The binder covers the C-terminal end of an anti-sigma factor antagonist from the PVC group of bacteria. This surface is mostly one helix, with exposed hydrophobic side chains next to acidic ones, flanked by the tip of the chain and a strand and loop near the N-terminus.

The target sequence: MKIEVRNESGVAIIKPDGRMDFNALSEFTGALNRSIQEGANKILIDFSSLEYMSSAGIRALMEGMKRLEPRHGVMAFCDLHPQIKELFEVVQLNKIFPIYSSEFEALDALMS

The starting binder, an antibody Fv: VH: EVQLVESGGGLVQPKGSLKLSCAASGFDFSRFGMNWVRQAPGKGLEWVARITKKILPVVTYYADSVKDRFTISRDDSQSMLYLQMNNLKTEDTAMYYCVRQLFAYWGQGTSVTVSS VL: DIQMTQSPASLSASVGETVTITCRASGNIGNDLAWFQQKQGKSPQLLVYNADKLFDGVPSRFSGSGSGTQYSLKINSLQPEDFGSYYCQHMYGGKATFGGGTKLEIK

The predicted pose of the binder on its target:
Amino acid sequence: MKIEVRNESGVAIIKPDGRMDFNALSEFTGALNRSIQEGANKILIDFSSLEYMSSAGIRALMEGMKRLEPRHGVMAFCDLHPQIKELFEVVQLNKIFPIYSSEFEALDALMS
Amino acid sequence: EVQLVESGGGLVQPKGSLKLSCAASGFDFSRFGMNWVRQAPGKGLEWVARITKKILPVVTYYADSVKDRFTISRDDSQSMLYLQMNNLKTEDTAMYYCVRQLFAYWGQGTSVTVSS
Amino acid sequence: DIQMTQSPASLSASVGETVTITCRASGNIGNDLAWFQQKQGKSPQLLVYNADKLFDGVPSRFSGSGSGTQYSLKINSLQPEDFGSYYCQHMYGGKATFGGGTKLEIK
Repeated sequence: MKIEVRNESGVAIIKPDGRMDFNALSEFTGALNRSIQEGANKILIDFSSLEYMSSAGIRALMEGMKRLEPRHGVMAFCDLHPQIKELFEVVQLNKIFPIYSSEFEALDALMS
Repeated sequence: EVQLVESGGGLVQPKGSLKLSCAASGFDFSRFGMNWVRQAPGKGLEWVARITKKILPVVTYYADSVKDRFTISRDDSQSMLYLQMNNLKTEDTAMYYCVRQLFAYWGQGTSVTVSS
Repeated sequence: DIQMTQSPASLSASVGETVTITCRASGNIGNDLAWFQQKQGKSPQLLVYNADKLFDGVPSRFSGSGSGTQYSLKINSLQPEDFGSYYCQHMYGGKATFGGGTKLEIK
């Protein structure tokens, strides 16, 4: 799995590409934690190229959210494939995290 | 579908006042900052004013050319954006556009003519 | 304040040609730059945001590039519907600034 990290309009964008299996989860968690450690308060996770996510992946997202809470940070998602969107709905992550149809819509909404 | 519809333009004399309105629909208006942009006939685009989304406190920004004469405001309960224009000058003659935060969504504009 | 200098002010080209429009900032703008198209009598339309990101629905013959103080919009294989005016734009300090515009005329 490849992970792109960039900053756009005051938002840290993390884009995993491929499948979030055991090895890829460590890389994703590392990228997420580095962005938070570097002071990111607005994190957008672009799932446009994410094909699969396990329960371990879900736990990593919840852990990242808990790290942002003391700083009043936001973790949001965009471009979920239908199967990932269904997973979010089944486990009710769509009630916890903002989900947008595109990177642009997320950036537009996350700006102050 | 995001829609922005401006109204309140017209003909006004110099030193007069006019209030523009923008009705927003198709999105949660309260979650977005908003802009006014104008274009004089045959000229380029000029950003006029911005208002942030409802945070405490709401912040407003103005171009130097309109500062202290124009006031941007919003009513989130009615999904309305406003531009109060006072002490109007002939150089304020333009098409005025209501524009959402990152400039992807524009209204059709309302025409303001300041002339004796 | 950052000033945006756009060039050329006007440009004529034939259908099928490739054209490039440039925008120069008076200081580093960190890729916070957008490109807009405005056809005669219409509202502006976003083409490119954050220097090189193509807005949804914009044809792939449009592309943005640049960094630091110099940015470009490229239109490959120019089509008749591409004539009009083009503007760059930068957002800073809660404000925005547009370039002076480029009028693109089809020969």

Every structure and outcome here is a computed prediction, and none comes from an experiment. Numbering runs sequentially along each chain, without an antibody numbering scheme. Binder residues are marked heavy or light, and all others belong to the target. Each trial makes one mutation in the running best, initially the starting binder, and is compared with it.

What does heavy p.Arg50His do in CDR-H2?

Prediction: The variant is expected to bind worse. Heavy Arg50 hydrogen-bonds to the backbone of Ser112, the target's last residue. Histidine is shorter and mostly uncharged, so it may suit the chain end less well, but its modelled placement is too uncertain to interpret. The starting binder stays.

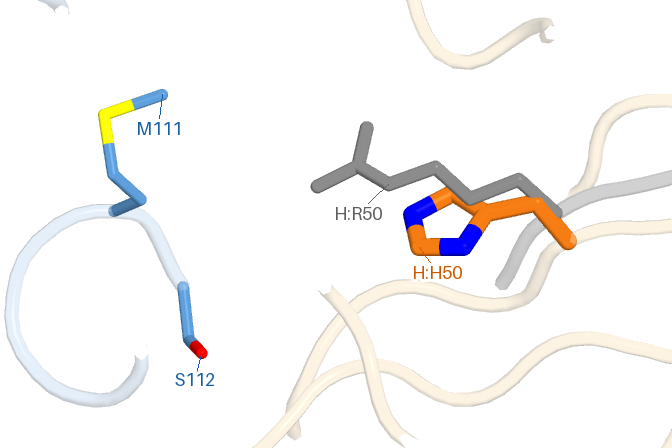
Heavy p.Arg50His near target Met111 and Ser112, with the old side chain gray, the new one orange and target residues blue. In every panel, a dashed line is a polar contact in that particular model; some don't hold up in repeat predictions, and the text doesn't count them.

How does heavy p.Leu102Met fare in CDR-H3?

Prediction: This design is predicted to bind better and becomes the running best. Like leucine, methionine lies against Phe104, Leu107, Asp108 and Met111, with a backbone hydrogen bond to Asp108. Its flexible, unbranched chain may fit this largely hydrophobic face more comfortably. Elsewhere, light Asp56 gains a hydrogen bond to Ser102, while light Asn50 stops resting against Glu8.

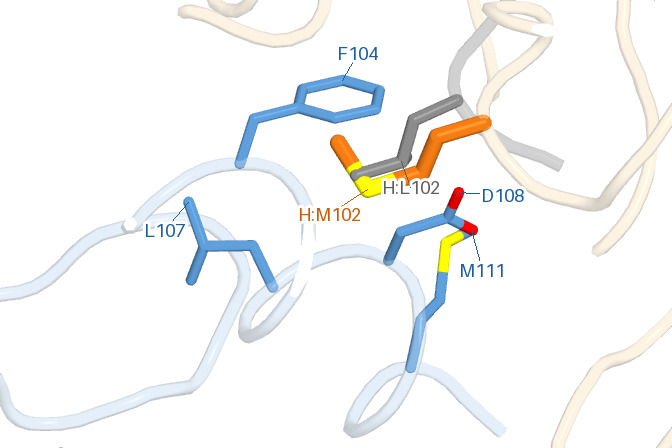
Heavy p.Leu102Met with target Phe104, Leu107, Asp108 and Met111.

What follows from heavy p.Arg100His, also in CDR-H3?

Prediction: Worse binding is expected, and arginine stays. Its salt bridges to Glu105 and Asp108 give way to a hydrogen bond from histidine to Asp108. New hydrogen bonds appear elsewhere, but heavy Met102 loses its backbone bond to Asp108. The acidic pair probably favors a long, positively charged partner.

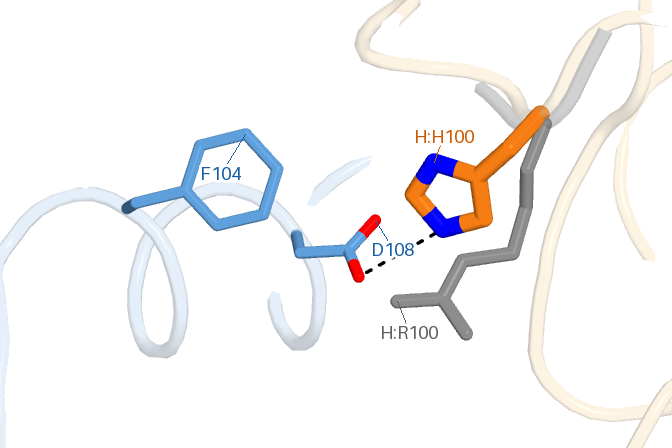
Heavy p.Arg100His with target Phe104 and Asp108, the old binder superposed on the new pose.

What about heavy p.Arg50Tyr in CDR-H2?

Prediction: The model has it binding worse, so it is set aside. Tyrosine only grazes Ser112, where arginine makes a backbone hydrogen bond, and light Met91 loses contact with Met111. Taken with the histidine trial, this suggests that a ring is a poor substitute for a flexible cation here.

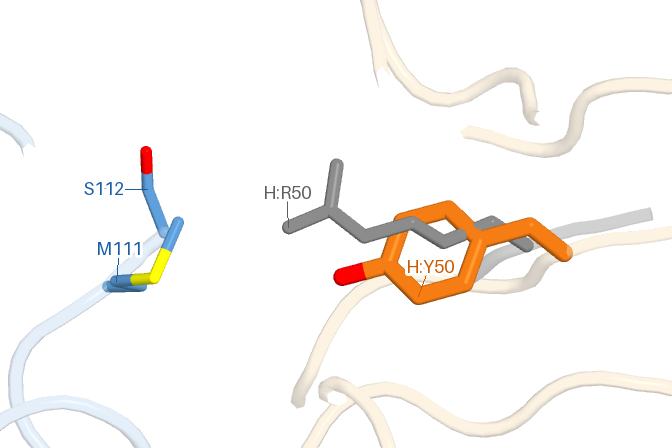
Heavy p.Arg50Tyr beside target Met111 and Ser112.

How does CDR-H1 respond to heavy p.Phe32Leu?

Prediction: The mutant is predicted to bind worse, and phenylalanine remains. The ring covers both Asp108 and Ala109, whereas leucine reaches only Asp108. The bond from light Asp56 to Ser102 also disappears. A broad, flat side chain seems to cover this stretch of helix more fully.

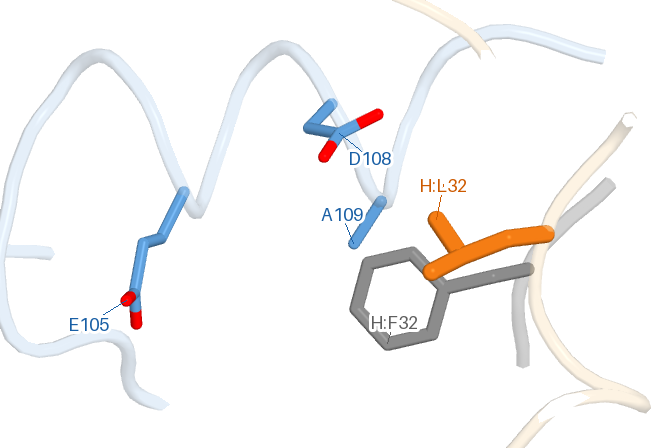
Heavy p.Phe32Leu with target Glu105, Asp108 and Ala109.

What happens with light p.Asn50Asp in CDR-L2?

Prediction: It is expected to bind worse and is dropped. Aspartate keeps asparagine's hydrogen bond to Ser9 and presses against Glu8, but it places a negative charge near both Glu8 and Glu103. Since the two side chains have almost the same shape, repulsion is the likely cost.

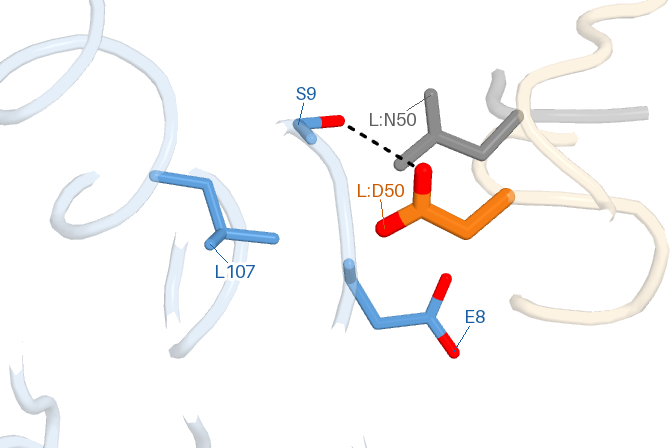
Light p.Asn50Asp near target Glu8, Ser9 and Leu107.

What is the effect of light p.Tyr49His, in the framework just before CDR-L2?

Prediction: Computed binding is worse, so tyrosine stays. Both rings lie against Phe104. With histidine, light Asn50 regains contact with Glu8, but light Lys53 loses its salt bridge to Glu8, light Asp56 its bond to Ser102, and heavy Tyr105 its packing against Glu105. The smaller ring may support the surrounding interface less well.

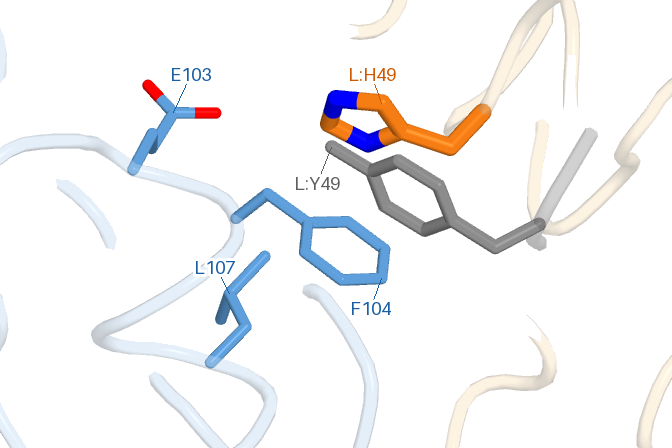
Light p.Tyr49His with target Glu103, Phe104 and Leu107.

Where does heavy p.Tyr105His, at the end of CDR-H3, leave the design?

Prediction: It is modelled to bind worse and is not kept. Tyrosine rests against Glu105 and hydrogen-bonds to it, while histidine merely brushes Asp108, probably lacking the reach. Light Asn50 picks up contact with Glu8, but the salt bridge from light Lys53 to that residue is lost.

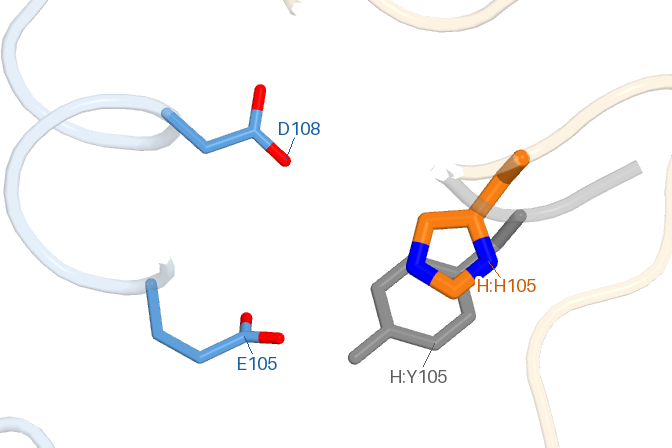
Heavy p.Tyr105His beside target Glu105 and Asp108.

And heavy p.Tyr105Arg, at the same position?

Prediction: This variant is also predicted to bind worse, leaving tyrosine in place. Arginine forms a salt bridge with Glu105, replacing the ring's packing and hydrogen bond, and light Lys53 again loses its bridge to Glu8. Matching the charge apparently does not make up for removing the tyrosine.

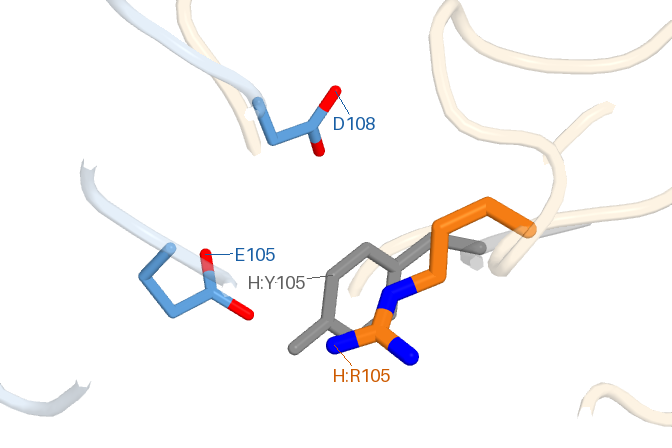
Heavy p.Tyr105Arg beside target Glu105 and Asp108.

What does light p.Asp32Arg do in CDR-L1?

Prediction: Better binding is expected, and the mutation joins heavy Met102 in the running best. Aspartate makes no lasting contact with the target, whereas arginine extends to lie against Ser9 and Met111. The added contact probably helps, as may swapping a negative charge for a positive one near an acidic surface, although no salt bridge forms. Heavy Lys53 gives up its hydrogen bond to the Met111 backbone.

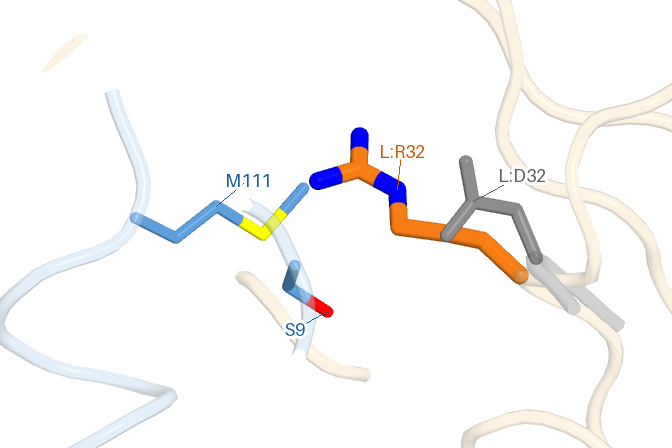
Light p.Asp32Arg with target Ser9 and Met111.

How does light p.Lys53Tyr fare in CDR-L2?

Prediction: The design is predicted to bind worse, and lysine is retained. Lysine touches Glu8 and forms a salt bridge with it, though it also sits near the positive Arg6. Tyrosine avoids that repulsion, packing against and hydrogen-bonding to both residues. The charge pair with Glu8 seems to be worth more than these neutral contacts.

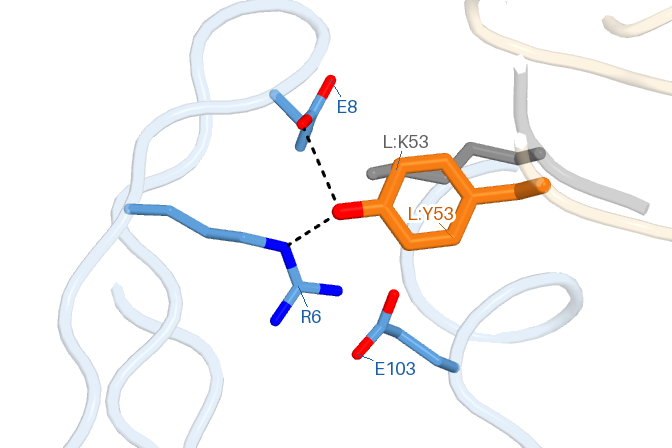
Light p.Lys53Tyr near target Arg6, Glu8 and Glu103.

What follows from heavy p.Gln101Leu in CDR-H3?

Prediction: This mutant is expected to bind far worse and is discarded. Glutamine lies against Met111 and hydrogen-bonds to the backbone of Asp108 and Met111. Leucine keeps only the packing, and light Lys53 no longer rests against Glu8. A bulky nonpolar group may crowd the polar backbone at the helix end while offering it no partner.

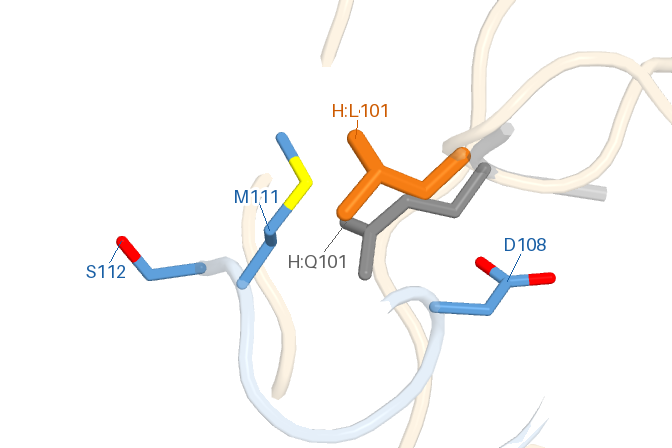
Heavy p.Gln101Leu with target Asp108, Met111 and Ser112.

What about light p.Tyr49Asn in the framework?

Prediction: Far worse binding is computed, so the running best is unchanged. The mutation removes the ring that lies against Phe104, and a small amide is unlikely to cover that hydrophobic side chain as well. The model cannot place the variant reliably, so its new contacts are unknown.

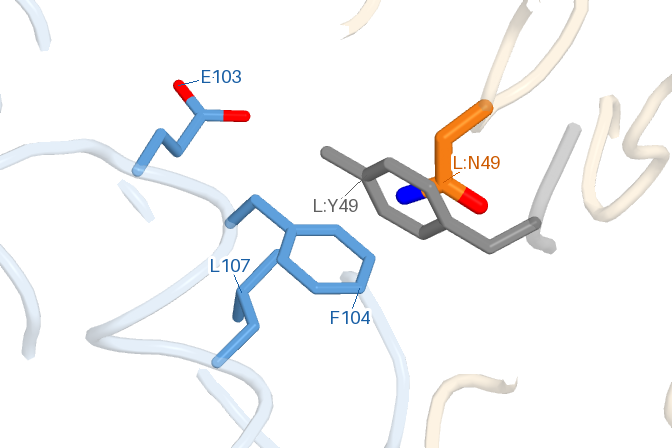
Light p.Tyr49Asn with target Glu103, Phe104 and Leu107.

And light p.Tyr49Phe, at the same position?

Prediction: It is modelled to bind worse, and tyrosine again stays. Phenylalanine lacks only the hydroxyl and still lies against Phe104, so the contacts do not explain the result. Across the substitutions here, keeping a ring appears to limit the cost.

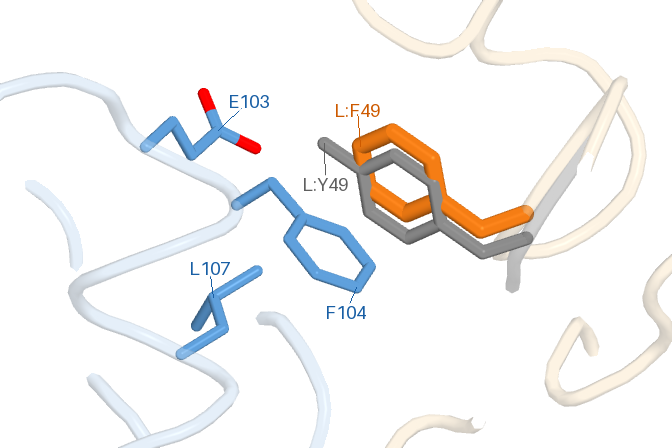
Light p.Tyr49Phe with target Glu103, Phe104 and Leu107.

What happens with heavy p.Gln101Lys in CDR-H3?

Prediction: The variant is predicted to bind worse and is not carried forward. Lysine touches Met111 and Ser112, exchanging glutamine's backbone hydrogen bonds to Asp108 and Met111 for one to Ser112. Light Lys53 also shifts relative to Arg6 and Glu8. Lysine's polar tip may be easier to accommodate than leucine, but its length could still crowd the helix end.

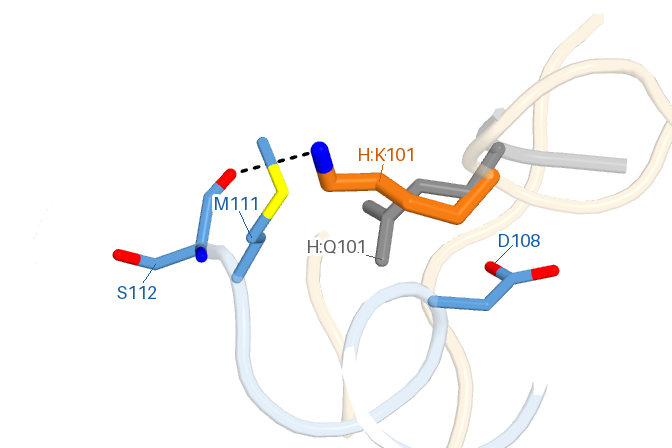
Heavy p.Gln101Lys with target Asp108, Met111 and Ser112.

How does CDR-H2 respond to heavy p.Lys53Met?

Prediction: The model has this design binding far worse, so lysine remains. Its hydrogen bond to the Ala109 backbone is replaced by methionine's contact with Leu110. Heavy Tyr105 and light Lys53 also lose their packing against Glu105 and Glu8, respectively. The C-terminal end of a helix exposes carbonyl oxygens, which probably favor lysine's charged amine over a nonpolar chain of similar size.

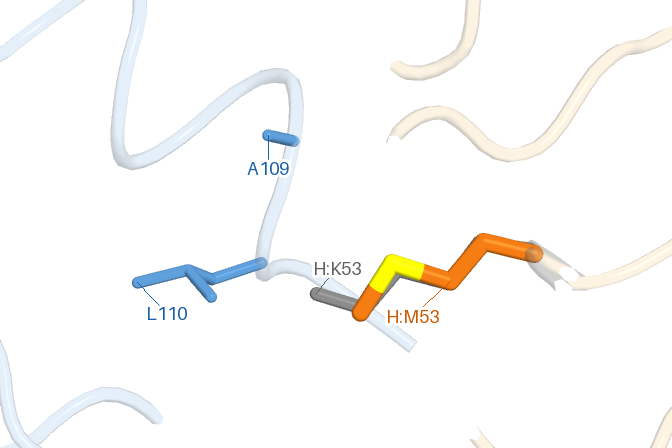
Heavy p.Lys53Met with target Ala109 and Leu110, the old binder superposed on the new pose.

What is the effect of light p.Met91Glu in CDR-L3?

Prediction: Binding is expected to be worse, and methionine is kept. It lies against Met111, whereas glutamate finds no steady partner. Hydrogen bonds gained from heavy Lys53 to the Met111 backbone and from light Arg32 to Ser9 apparently do not compensate. An acid is likely a poor neighbor for this hydrophobic spot.

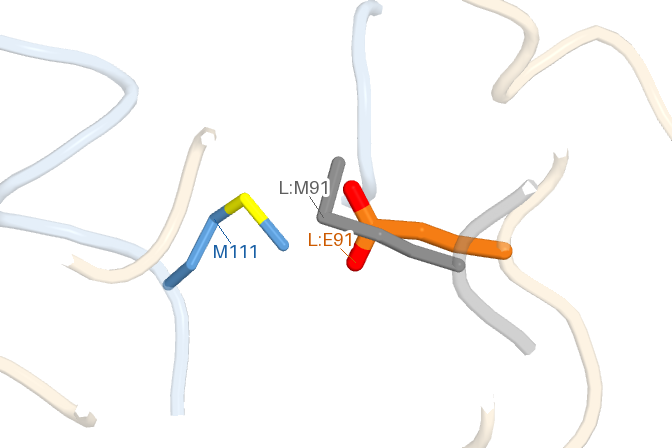
Light p.Met91Glu beside target Met111.

What does heavy p.Gln101Gly do in CDR-H3?

Prediction: The design is predicted to bind better and becomes the running best. Glycine gives up glutamine's hydrogen bonds and packing, only skimming Asp108 and Ser112. However, the backbones of heavy Gly33 and heavy Lys53 now hydrogen-bond to Ser112, and heavy Arg31 rests against Tyr100. Heavy Arg50 loses its bond to Ser112, and heavy Tyr105 its packing against Glu105. Removing the side chain probably lets the target's tail settle against the heavy-chain backbone, in room that leucine and lysine would occupy.

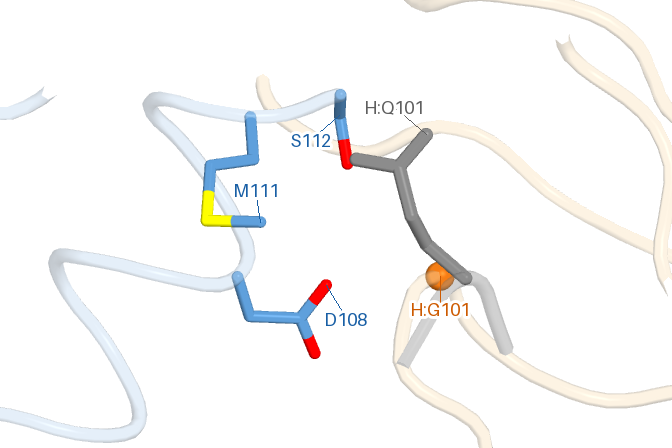
Heavy p.Gln101Gly with target Asp108, Met111 and Ser112.

The best design overall carries heavy p.Leu102Met, light p.Asp32Arg and heavy p.Gln101Gly. It is predicted to bind far better than the starting binder, and its interface is modelled with confidence.

Its sequences: VH: EVQLVESGGGLVQPKGSLKLSCAASGFDFSRFGMNWVRQAPGKGLEWVARITKKILPVVTYYADSVKDRFTISRDDSQSMLYLQMNNLKTEDTAMYYCVRGMFAYWGQGTSVTVSS VL: DIQMTQSPASLSASVGETVTITCRASGNIGNRLAWFQQKQGKSPQLLVYNADKLFDGVPSRFSGSGSGTQYSLKINSLQPEDFGSYYCQHMYGGKATFGGGTKLEIK

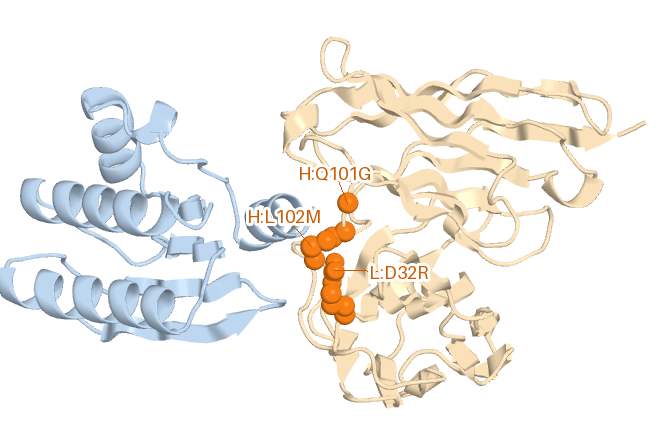
The whole final complex, with the target pale blue, the binder pale orange and the side chains that differ from the start as orange spheres.

The predictions favor a binder that covers the hydrophobic face of the target's last helix. Heavy Met102 spans Phe104, Leu107, Asp108 and Met111, while heavy Ala104 and light Leu46, Tyr49 and Phe55 surround Phe104. Tyrosine is preferred at light 49 and phenylalanine at heavy 32, over Asp108 and Ala109. A long arginine at light 32 reaches Met111.

Around this core, they favor positive partners for the target's acids: heavy Arg100 for Glu105 and Asp108, and light Lys53 for Glu8. Neutral hydrogen bonds suit heavy Tyr105, facing Glu105, and light Asn50, facing Glu8 and Ser9. At the helix end, the preference is for lysine at heavy 53 to meet the Ala109 backbone, and glycine at heavy 101, apparently to leave room for Ser112.

The changes predicted to weaken binding, and so to avoid, are acids at light 50 or 91, rings at heavy 50, shrinking the aromatic side chains, and removing the charges that pair with the target's acids. Among the costliest are a small polar residue at light 49 and nonpolar bulk at heavy 53 or 101, where the target presents polar backbone.